The target was a Rieske (2Fe-2S) protein from Phycisphaerae.

Target sequence: MAWTSLCELNELNEGEGKYVEIGGFKLALFLHQGAVYTMDNYCPHAGGNLAAGWVHEGCAVCPWHAWPFRLDNGELRDSPGCKVTTYKTRVFKMEGKPELVQAELPMY

Starting minibinder: SEEERAETRAKIRRLLKEEPEFERRIKEYFARQEAKLKKSGDKKGLRENAAQLEISLKEHREYYASAFAKYRRMLQ

Backbone model:
């Protein structure tokens, strides 16, 4: 596991997803109430593009079927047994430099 | 407990509000895809997009029906 820079924080907009591909990972990033979240981009239901969806009440909502996956753990809110992989996510700050969104990824 | 029942009733109210709003958003998403496909002249993509919209609406309604049924049973 290694902290990997995904984008600058200022590239994210509240309630919208952003697609990032790095190191073979295809990721959806979300900004919600000041916190950042990272999950696999493709909805486990039918492969919908989660980064193209929206955020509703703490869930990333897939645009294909509007299935709501919790941002904090990736679980489908109303039906157990369906889950999107999530990654620990942080904002990395250095004085005088842009803030970076980073996720802890299993790099190899 | 009555606290659990109150939470369940709140979940039901949330689902009632969400279902039509999310259905509208699904339709809007596929309309945007349709516009892109028309602009590119992709006739096969247009047929696939329309077919997927119908499947998506059906599965969305089924998801909410299942969630409603679950929460209603928890109140009985």
């Amino acid at each position: 596991m290694a902290w990997t820079s995904l984008c600058e924080l200022n590239e994210l907009n509240e309630g919208e997803g952003k697609y990032v591909e790095i190191g073979g990972f295809k990721l959806a990033l979300f900004l919600h109430q000041g916190a950042v979240y990272t999950m696999d981009n493709y909805c486990p239901h039918a492969g919908g593009n989660l980064a193209a969806g929206w955020v509703h009440e703490g869930c990333a909502v897939c645009p294909w079927h509007a299935w709501p996956f919790r941002l904090d753990n990736g679980e489908l809110r109303d039906s157990p047994g369906c889950k999107v992989t999530t990654y620990k996510t942080r904002v990395f700050k250095m004085e005088g430099k842009p803030e970076l969104v980073q996720a802890e990824l299993p790099m190899y | 407990s009555e606290e659990e029942r109150a939470e369940t009733r709140a979940k039901i109210r949330r689902l009632l509000k969400e279902e039509p709003e999310f259905e509208r958003r699904i339709k809007e998403y596929f309309a945007r895809q349709e516009a892109k496909l028309k602009k590119s002249g992709d006739k096969k993509g247009l047929r696939e997009n329309a077919a997927q919209l119908e499947i998506s609406l059906k599965e969305h309604r089924e998801y909410y029906a299942s969630a409603f049924a679950k929460y209603r049973r928890m109140l009985q």

Every structure and every verdict on binding that follows came from computer prediction, and none from measurement.

## Trial 1: Phe22His and Tyr29Val

We began with two edits in the binder's first helix, Phe22His and Tyr29Val. Phe22 sat against the target's Trp54, His56, Val61 and Ala66, while Tyr29 rested on its Pro63 and Trp64.

Following these edits, the target was predicted to be bound far worse than by the baseline, our starting design. The variant could not be placed reliably on the target. Losing so much nonpolar surface may have been the cause, though we could not apportion the blame. Both edits were dropped.

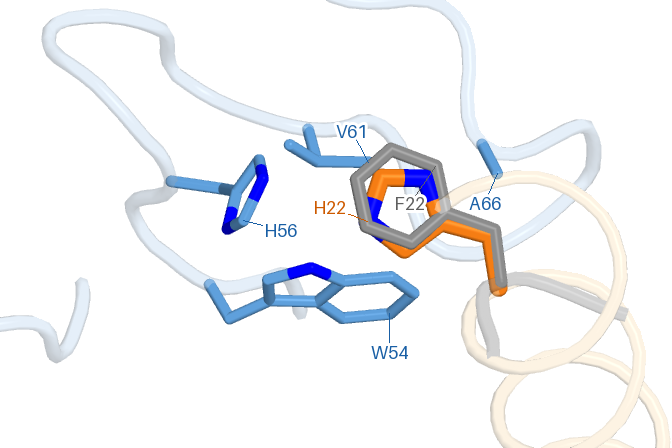
Phe22His beside the target's Trp54, His56, Val61 and Ala66, with the old side chain gray, the new one orange and target residues blue. Here and below, any dashes link polar atoms that lie close in one sampled model; the text goes by what most predictions agree on, which may be fewer bonds.

## Trial 2: His60Met

In the binder's second helix, His60 lay against the target's His65 and hydrogen-bonded to its backbone.

Variant His60Met behaved as an improved binder in the prediction and became the baseline. Methionine gave up the hydrogen bond but touched both His65 and Ala66 of the target, and the binder's Tyr71 settled against the target's Asp78. A flexible, nonpolar chain probably fitted this spot better than a polar ring.

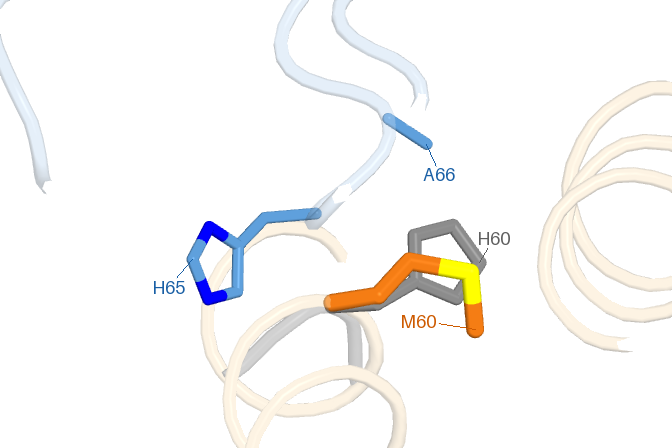
His60Met with the target's His65 and Ala66.

## Trial 3: Ser56Trp and Glu59Phe

Next came Ser56Trp and Glu59Phe, both in the second helix. Ser56 hydrogen-bonded to the backbone of the target's Trp64, and Glu59 to the target's His45 and His65.

The takeaway for this pair was that predicted binding deteriorated sharply, so the baseline stood. No dependable binding arrangement emerged. Large rings may have crowded the target's loop while removing its hydrogen-bond partners, but neither edit was tested alone.

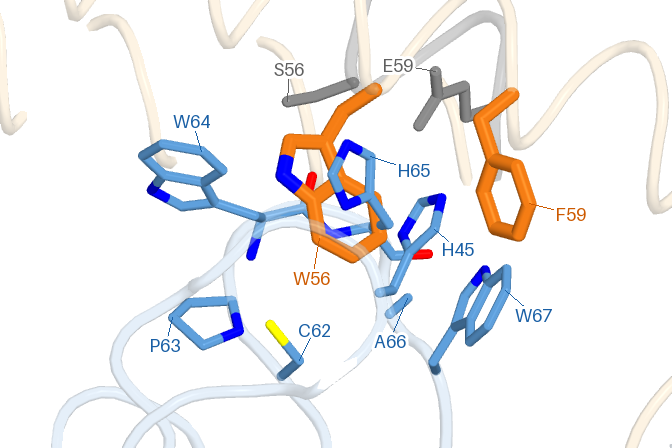
Ser56Trp and Glu59Phe, laid onto the earlier design's pose, near the target's His45 and its stretch from Cys62 to Trp67.

## Trial 4: Ser56Asn

Ser56Asn replaced that same binder serine, the partner of the target's Trp64 backbone, with a somewhat larger polar residue.

With Ser56Asn, the modelled association with the target seemed to deteriorate, and serine stayed. Yet asparagine kept the backbone bond, added one to the target's His65, and pressed against both residues. The contacts did not explain the loss, although the site may have had little room for extra bulk.

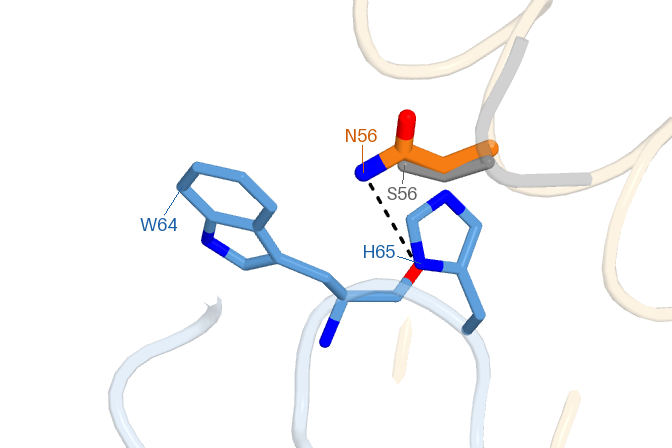
Ser56Asn with the target's Trp64 and His65.

## Trial 5: Ala67Leu

Farther along the binder's second helix, Ala67 touched the target's Asp78.

Checked in silico, Ala67Leu looked like an upgrade, and it joined His60Met in the baseline. Leucine still met Asp78, perhaps covering that part of the loop more fully. Meanwhile, the binder's Tyr63 lost its contacts with the target's Pro68 and Leu76 and its bond to the Asp78 backbone, so the contacts alone did not account for the gain.

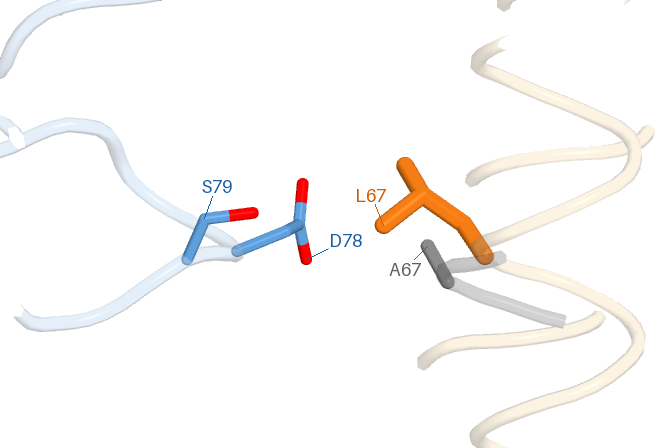
Ala67Leu with the target's Asp78 and Ser79.

## Trial 6: Ser56Ala

Ser56Ala removed the hydroxyl from the binder's Ser56, which in this baseline both touched the target's Trp64 and hydrogen-bonded to its backbone.

Applied to this binder, the edit was predicted to be detrimental, and it was discarded. Alanine only grazed the target's Trp64 and His65, though the binder's Phe30 gained contact with Trp64. Taken with the asparagine result, this suggested that the site favored a side chain both small and able to hydrogen-bond.

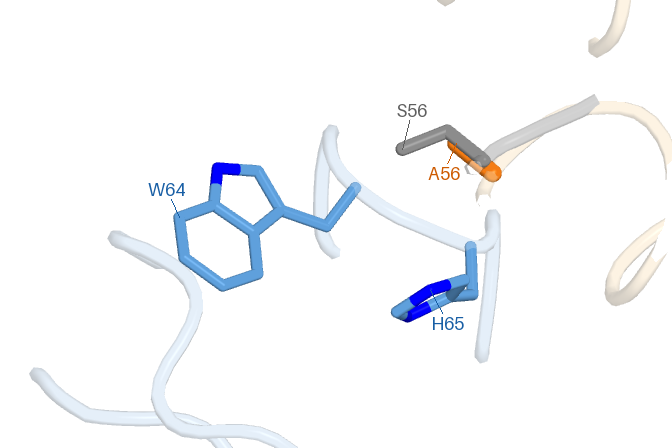
Ser56Ala with the target's Trp64 and His65.

## Trial 7: Arg25Lys

Back in the binder's first helix, Arg25 lay against the target's Trp54.

Following Arg25Lys, the target was expected to be bound about as well as by the baseline, which stayed unchanged. Lysine reached the same tryptophan. Both side chains offer a long hydrocarbon stem and a positive tip, so arginine's particular head group appeared dispensable.

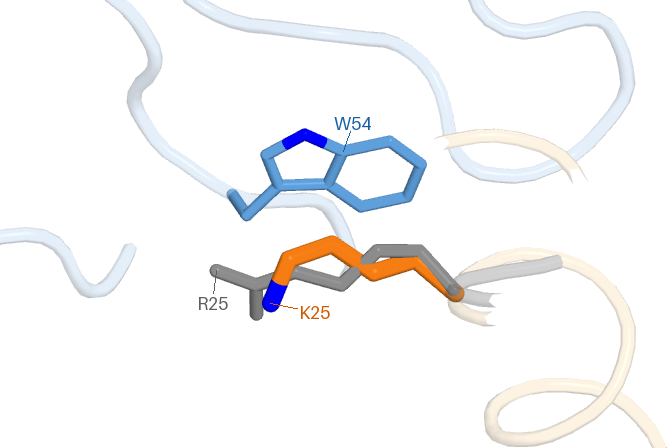
Arg25Lys with the target's Trp54.

## Trial 8: Phe22Tyr

Phe22Tyr added a hydroxyl to the binder ring that sat among the target's Trp54, His56, Val61 and Ala66.

This variant behaved as a compromised binder in the model and was set aside. Tyrosine kept those neighbors and hydrogen-bonded to His56, but the binder's Glu18 lost its own bond to that histidine. New contacts from the binder's Phe30 and Tyr71 evidently did not compensate. The hydroxyl may have been awkward in a largely nonpolar site.

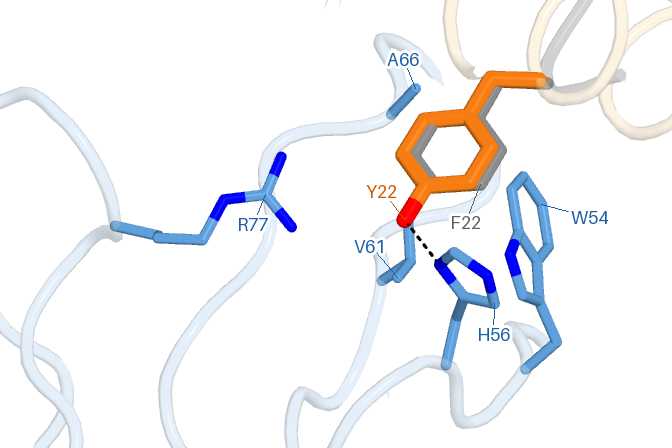
Phe22Tyr with the target's Trp54, His56, Val61, Ala66 and Arg77.

## Trial 9: Arg25Met

Arg25Met took the charge off the binder side chain that leaned on the target's Trp54.

The takeaway here was that computed binding held roughly steady, and arginine remained. Methionine lay against Trp54 too. Since arginine, lysine and methionine all served similarly, a long chain beside the ring seemed sufficient, with or without a positive charge.

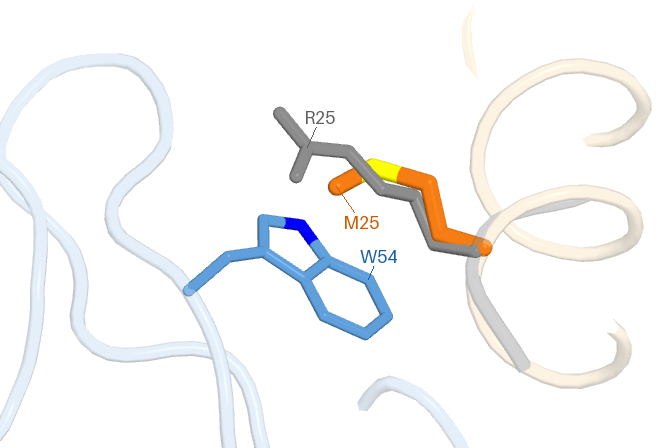
Arg25Met with the target's Trp54.

## Trial 10: Tyr29Ile

Tyr29Ile changed a first-helix residue that, in this baseline, spanned the target's Ala52, Pro63 and Trp64.

With this edit, the predicted association seemed to weaken, so we kept tyrosine. Isoleucine held on to Pro63 and picked up the target's Trp54, but lost Ala52 and Trp64. The binder's Ile26 also came to touch Pro63. A short, branched side chain probably could not cover the surface that a flat ring had.

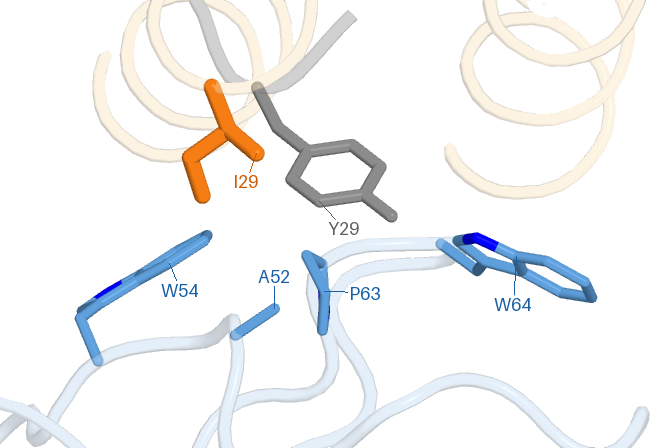
Tyr29Ile with the target's Ala52, Trp54, Pro63 and Trp64.

## Trial 11: Phe22Leu and Phe30Leu

Phe22Leu and Phe30Leu replaced two rings in the binder's first helix. Phe22 occupied its site among the target's Trp54, His56, Val61 and Ala66, whereas Phe30 only brushed the target's Pro63 and Trp64.

Checked in silico, the pair looked like a major downgrade and was not kept. Leu22 no longer reached Val61, and Leu30 had no lasting contact with the target, although the binder's Ile26 and Tyr63 found new partners. Underfilling the site at position 22 was a plausible cause, but the two effects could not be separated.

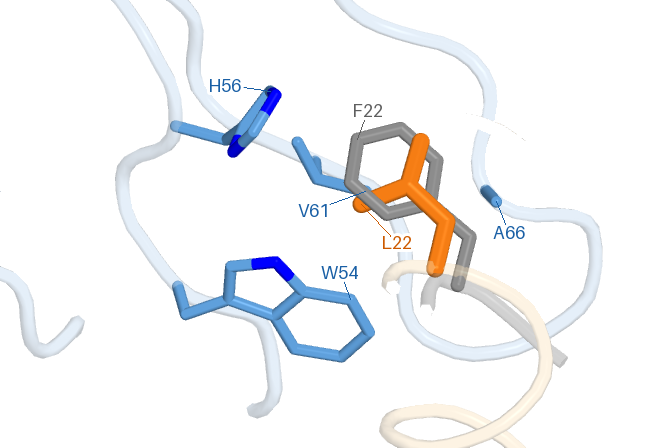
Phe22Leu with the target's Trp54, His56, Val61 and Ala66.

## Trial 12: Glu18Asp and Gln33Glu

Glu18Asp and Gln33Glu also fell in the first helix. Glu18 touched and hydrogen-bonded to the target's His56 and formed a salt bridge with its Arg77, while lying near the like-charged Glu57. Gln33 had no persistent target partner.

Applied together, the edits were predicted to be beneficial, and both entered the baseline. Asp18 kept the same relationships, and Glu33 still made no regular contact. Elsewhere, the binder's Phe30 met the target's Trp64, and the binder's Tyr64 hydrogen-bonded to the backbone of the target's Ala66. The shorter acid may have let the helices seat differently, but neither edit could be credited alone.

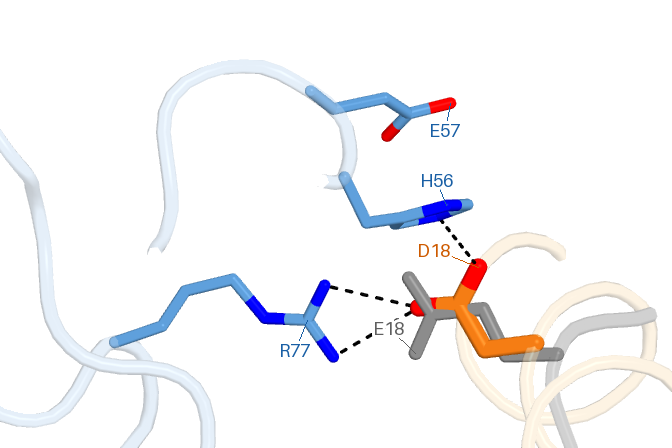
Glu18Asp with the target's His56, Glu57 and Arg77.

## Trial 13: Phe22Trp and Ile26Phe

Phe22Trp and Ile26Phe enlarged two binder residues a helical turn apart. Phe22 still contacted the target's Trp54, His56, Val61 and Ala66, and Ile26 touched its His65.

Following these edits, the target was predicted to be bound much worse than by the baseline, and both were dropped. The modelling gave no trustworthy placement for the binder. Overcrowding seemed likely, whether from one side chain or both.

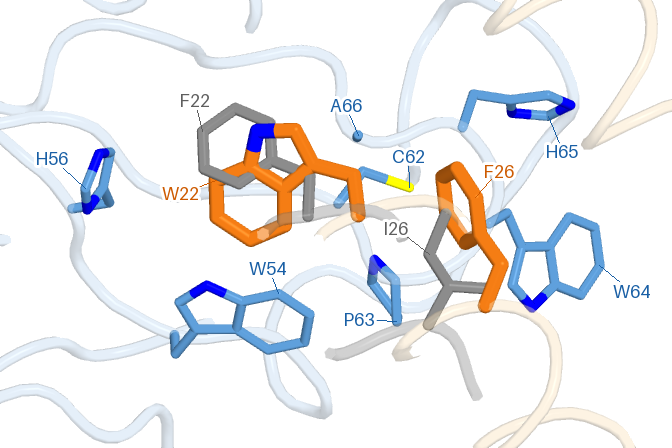
Phe22Trp and Ile26Phe with the target's Trp54, His56 and its stretch from Cys62 to Ala66.

## Trial 14: Phe22Tyr

Phe22Tyr came up again, now with aspartate at binder position 18. The original ring had the same target neighbors: Trp54, His56, Val61 and Ala66.

The variant again behaved as a weaker binder in the prediction, and phenylalanine stayed. Tyrosine retained those neighbors but made no hydrogen bond to His56, and the binder's Asp18 no longer nestled against that histidine. In both backgrounds, then, the hydroxyl seemed to disturb the partnership between position 18 and His56.

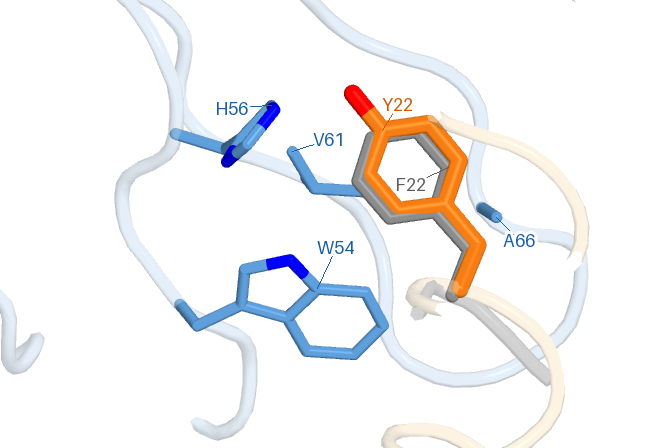
Phe22Tyr with the target's Trp54, His56, Val61 and Ala66.

## Trial 15: Leu15Phe

Leu15, in the binder's first helix, made only glancing contact with the target's Arg77 and Asp78.

The takeaway for Leu15Phe was that predicted binding deteriorated, so leucine remained. Phenylalanine pressed against Asp78, while the binder's Lys70 lost its hydrogen bond to that residue's backbone and Tyr71 lost its bond to Asp78 too. The ring apparently gained its contact at the expense of better-suited polar ones.

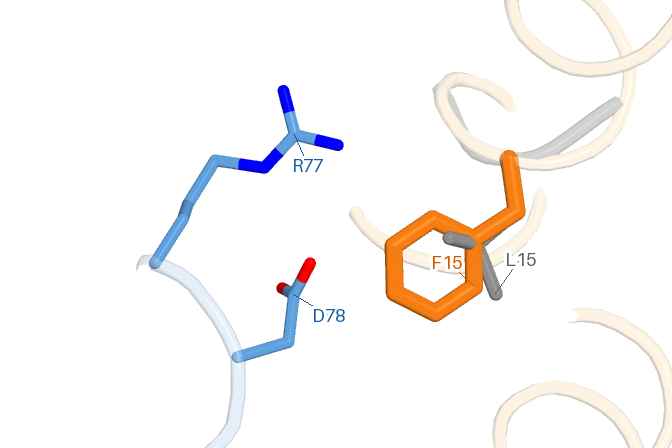
Leu15Phe with the target's Arg77 and Asp78.

## Trial 16: Lys17Arg

Lys17, also in the binder's first helix, formed a salt bridge with the target's Glu57.

With Lys17Arg, the computed association seemed to hold, and the baseline kept lysine. Arginine made the same bridge, suggesting that either positive side chain suited this partner.

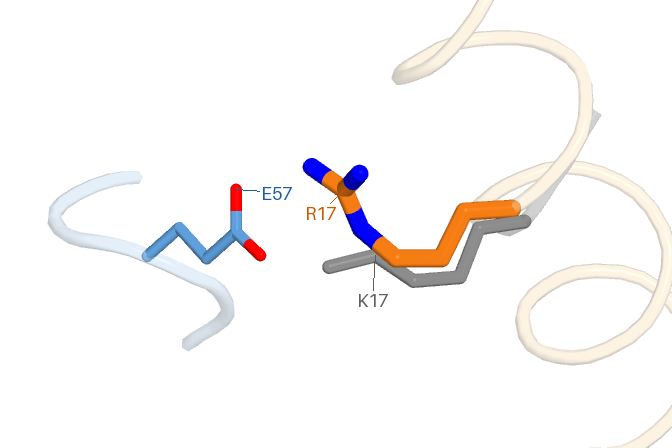
Lys17Arg with the target's Glu57.

## What the target favored

The best design came from trial 12 and carried Glu18Asp, Gln33Glu, His60Met and Ala67Leu. It was predicted to bind far better than the start, with a confidently modelled interface.

Final sequence: SEEERAETRAKIRRLLKDEPEFERRIKEYFAREEAKLKKSGDKKGLRENAAQLEISLKEMREYYASLFAKYRRMLQ

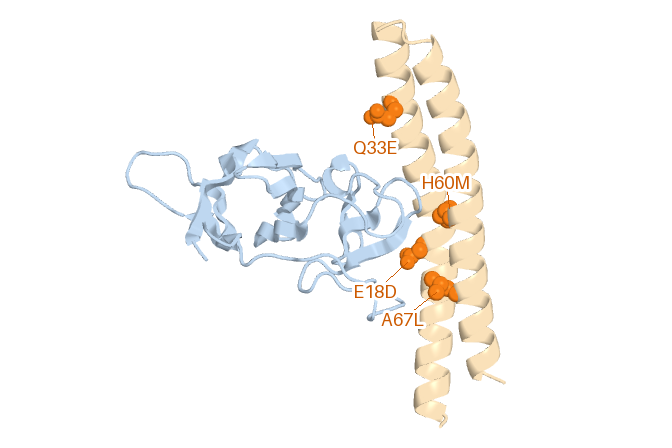
The whole final complex, with the target pale blue, the binder pale orange and the side chains that differ from the start as orange spheres.

On the binder's first helix, the predictions favored phenylalanine at position 22, against the target's Trp54, His56, Val61 and Ala66, and tyrosine at 29, over its Ala52 and Pro63. Position 25 accepted each long side chain tried. The best design paired an acid at 18 with the target's His56 and Arg77, and a positive residue at 17 with its Glu57.

On the second helix, they favored a small hydrogen-bonding serine at 56 for the target's Trp64 backbone, a flexible methionine at 60 beside its His65, and leucine at 67 against its Asp78. The binder's Arg14, Lys70 and Tyr71 gave Asp78 polar partners, though they were never varied.

The predictions argued against adding a hydroxyl at binder position 22, trading the ring at 29 for a branched chain, resizing Ser56, or placing a ring at 15. Paired edits that added bulky rings or stripped away existing ones fared worst. Overall, the models favored side chains that fitted closely and left neighboring hydrogen bonds intact, and extra contacts alone did not guarantee a gain.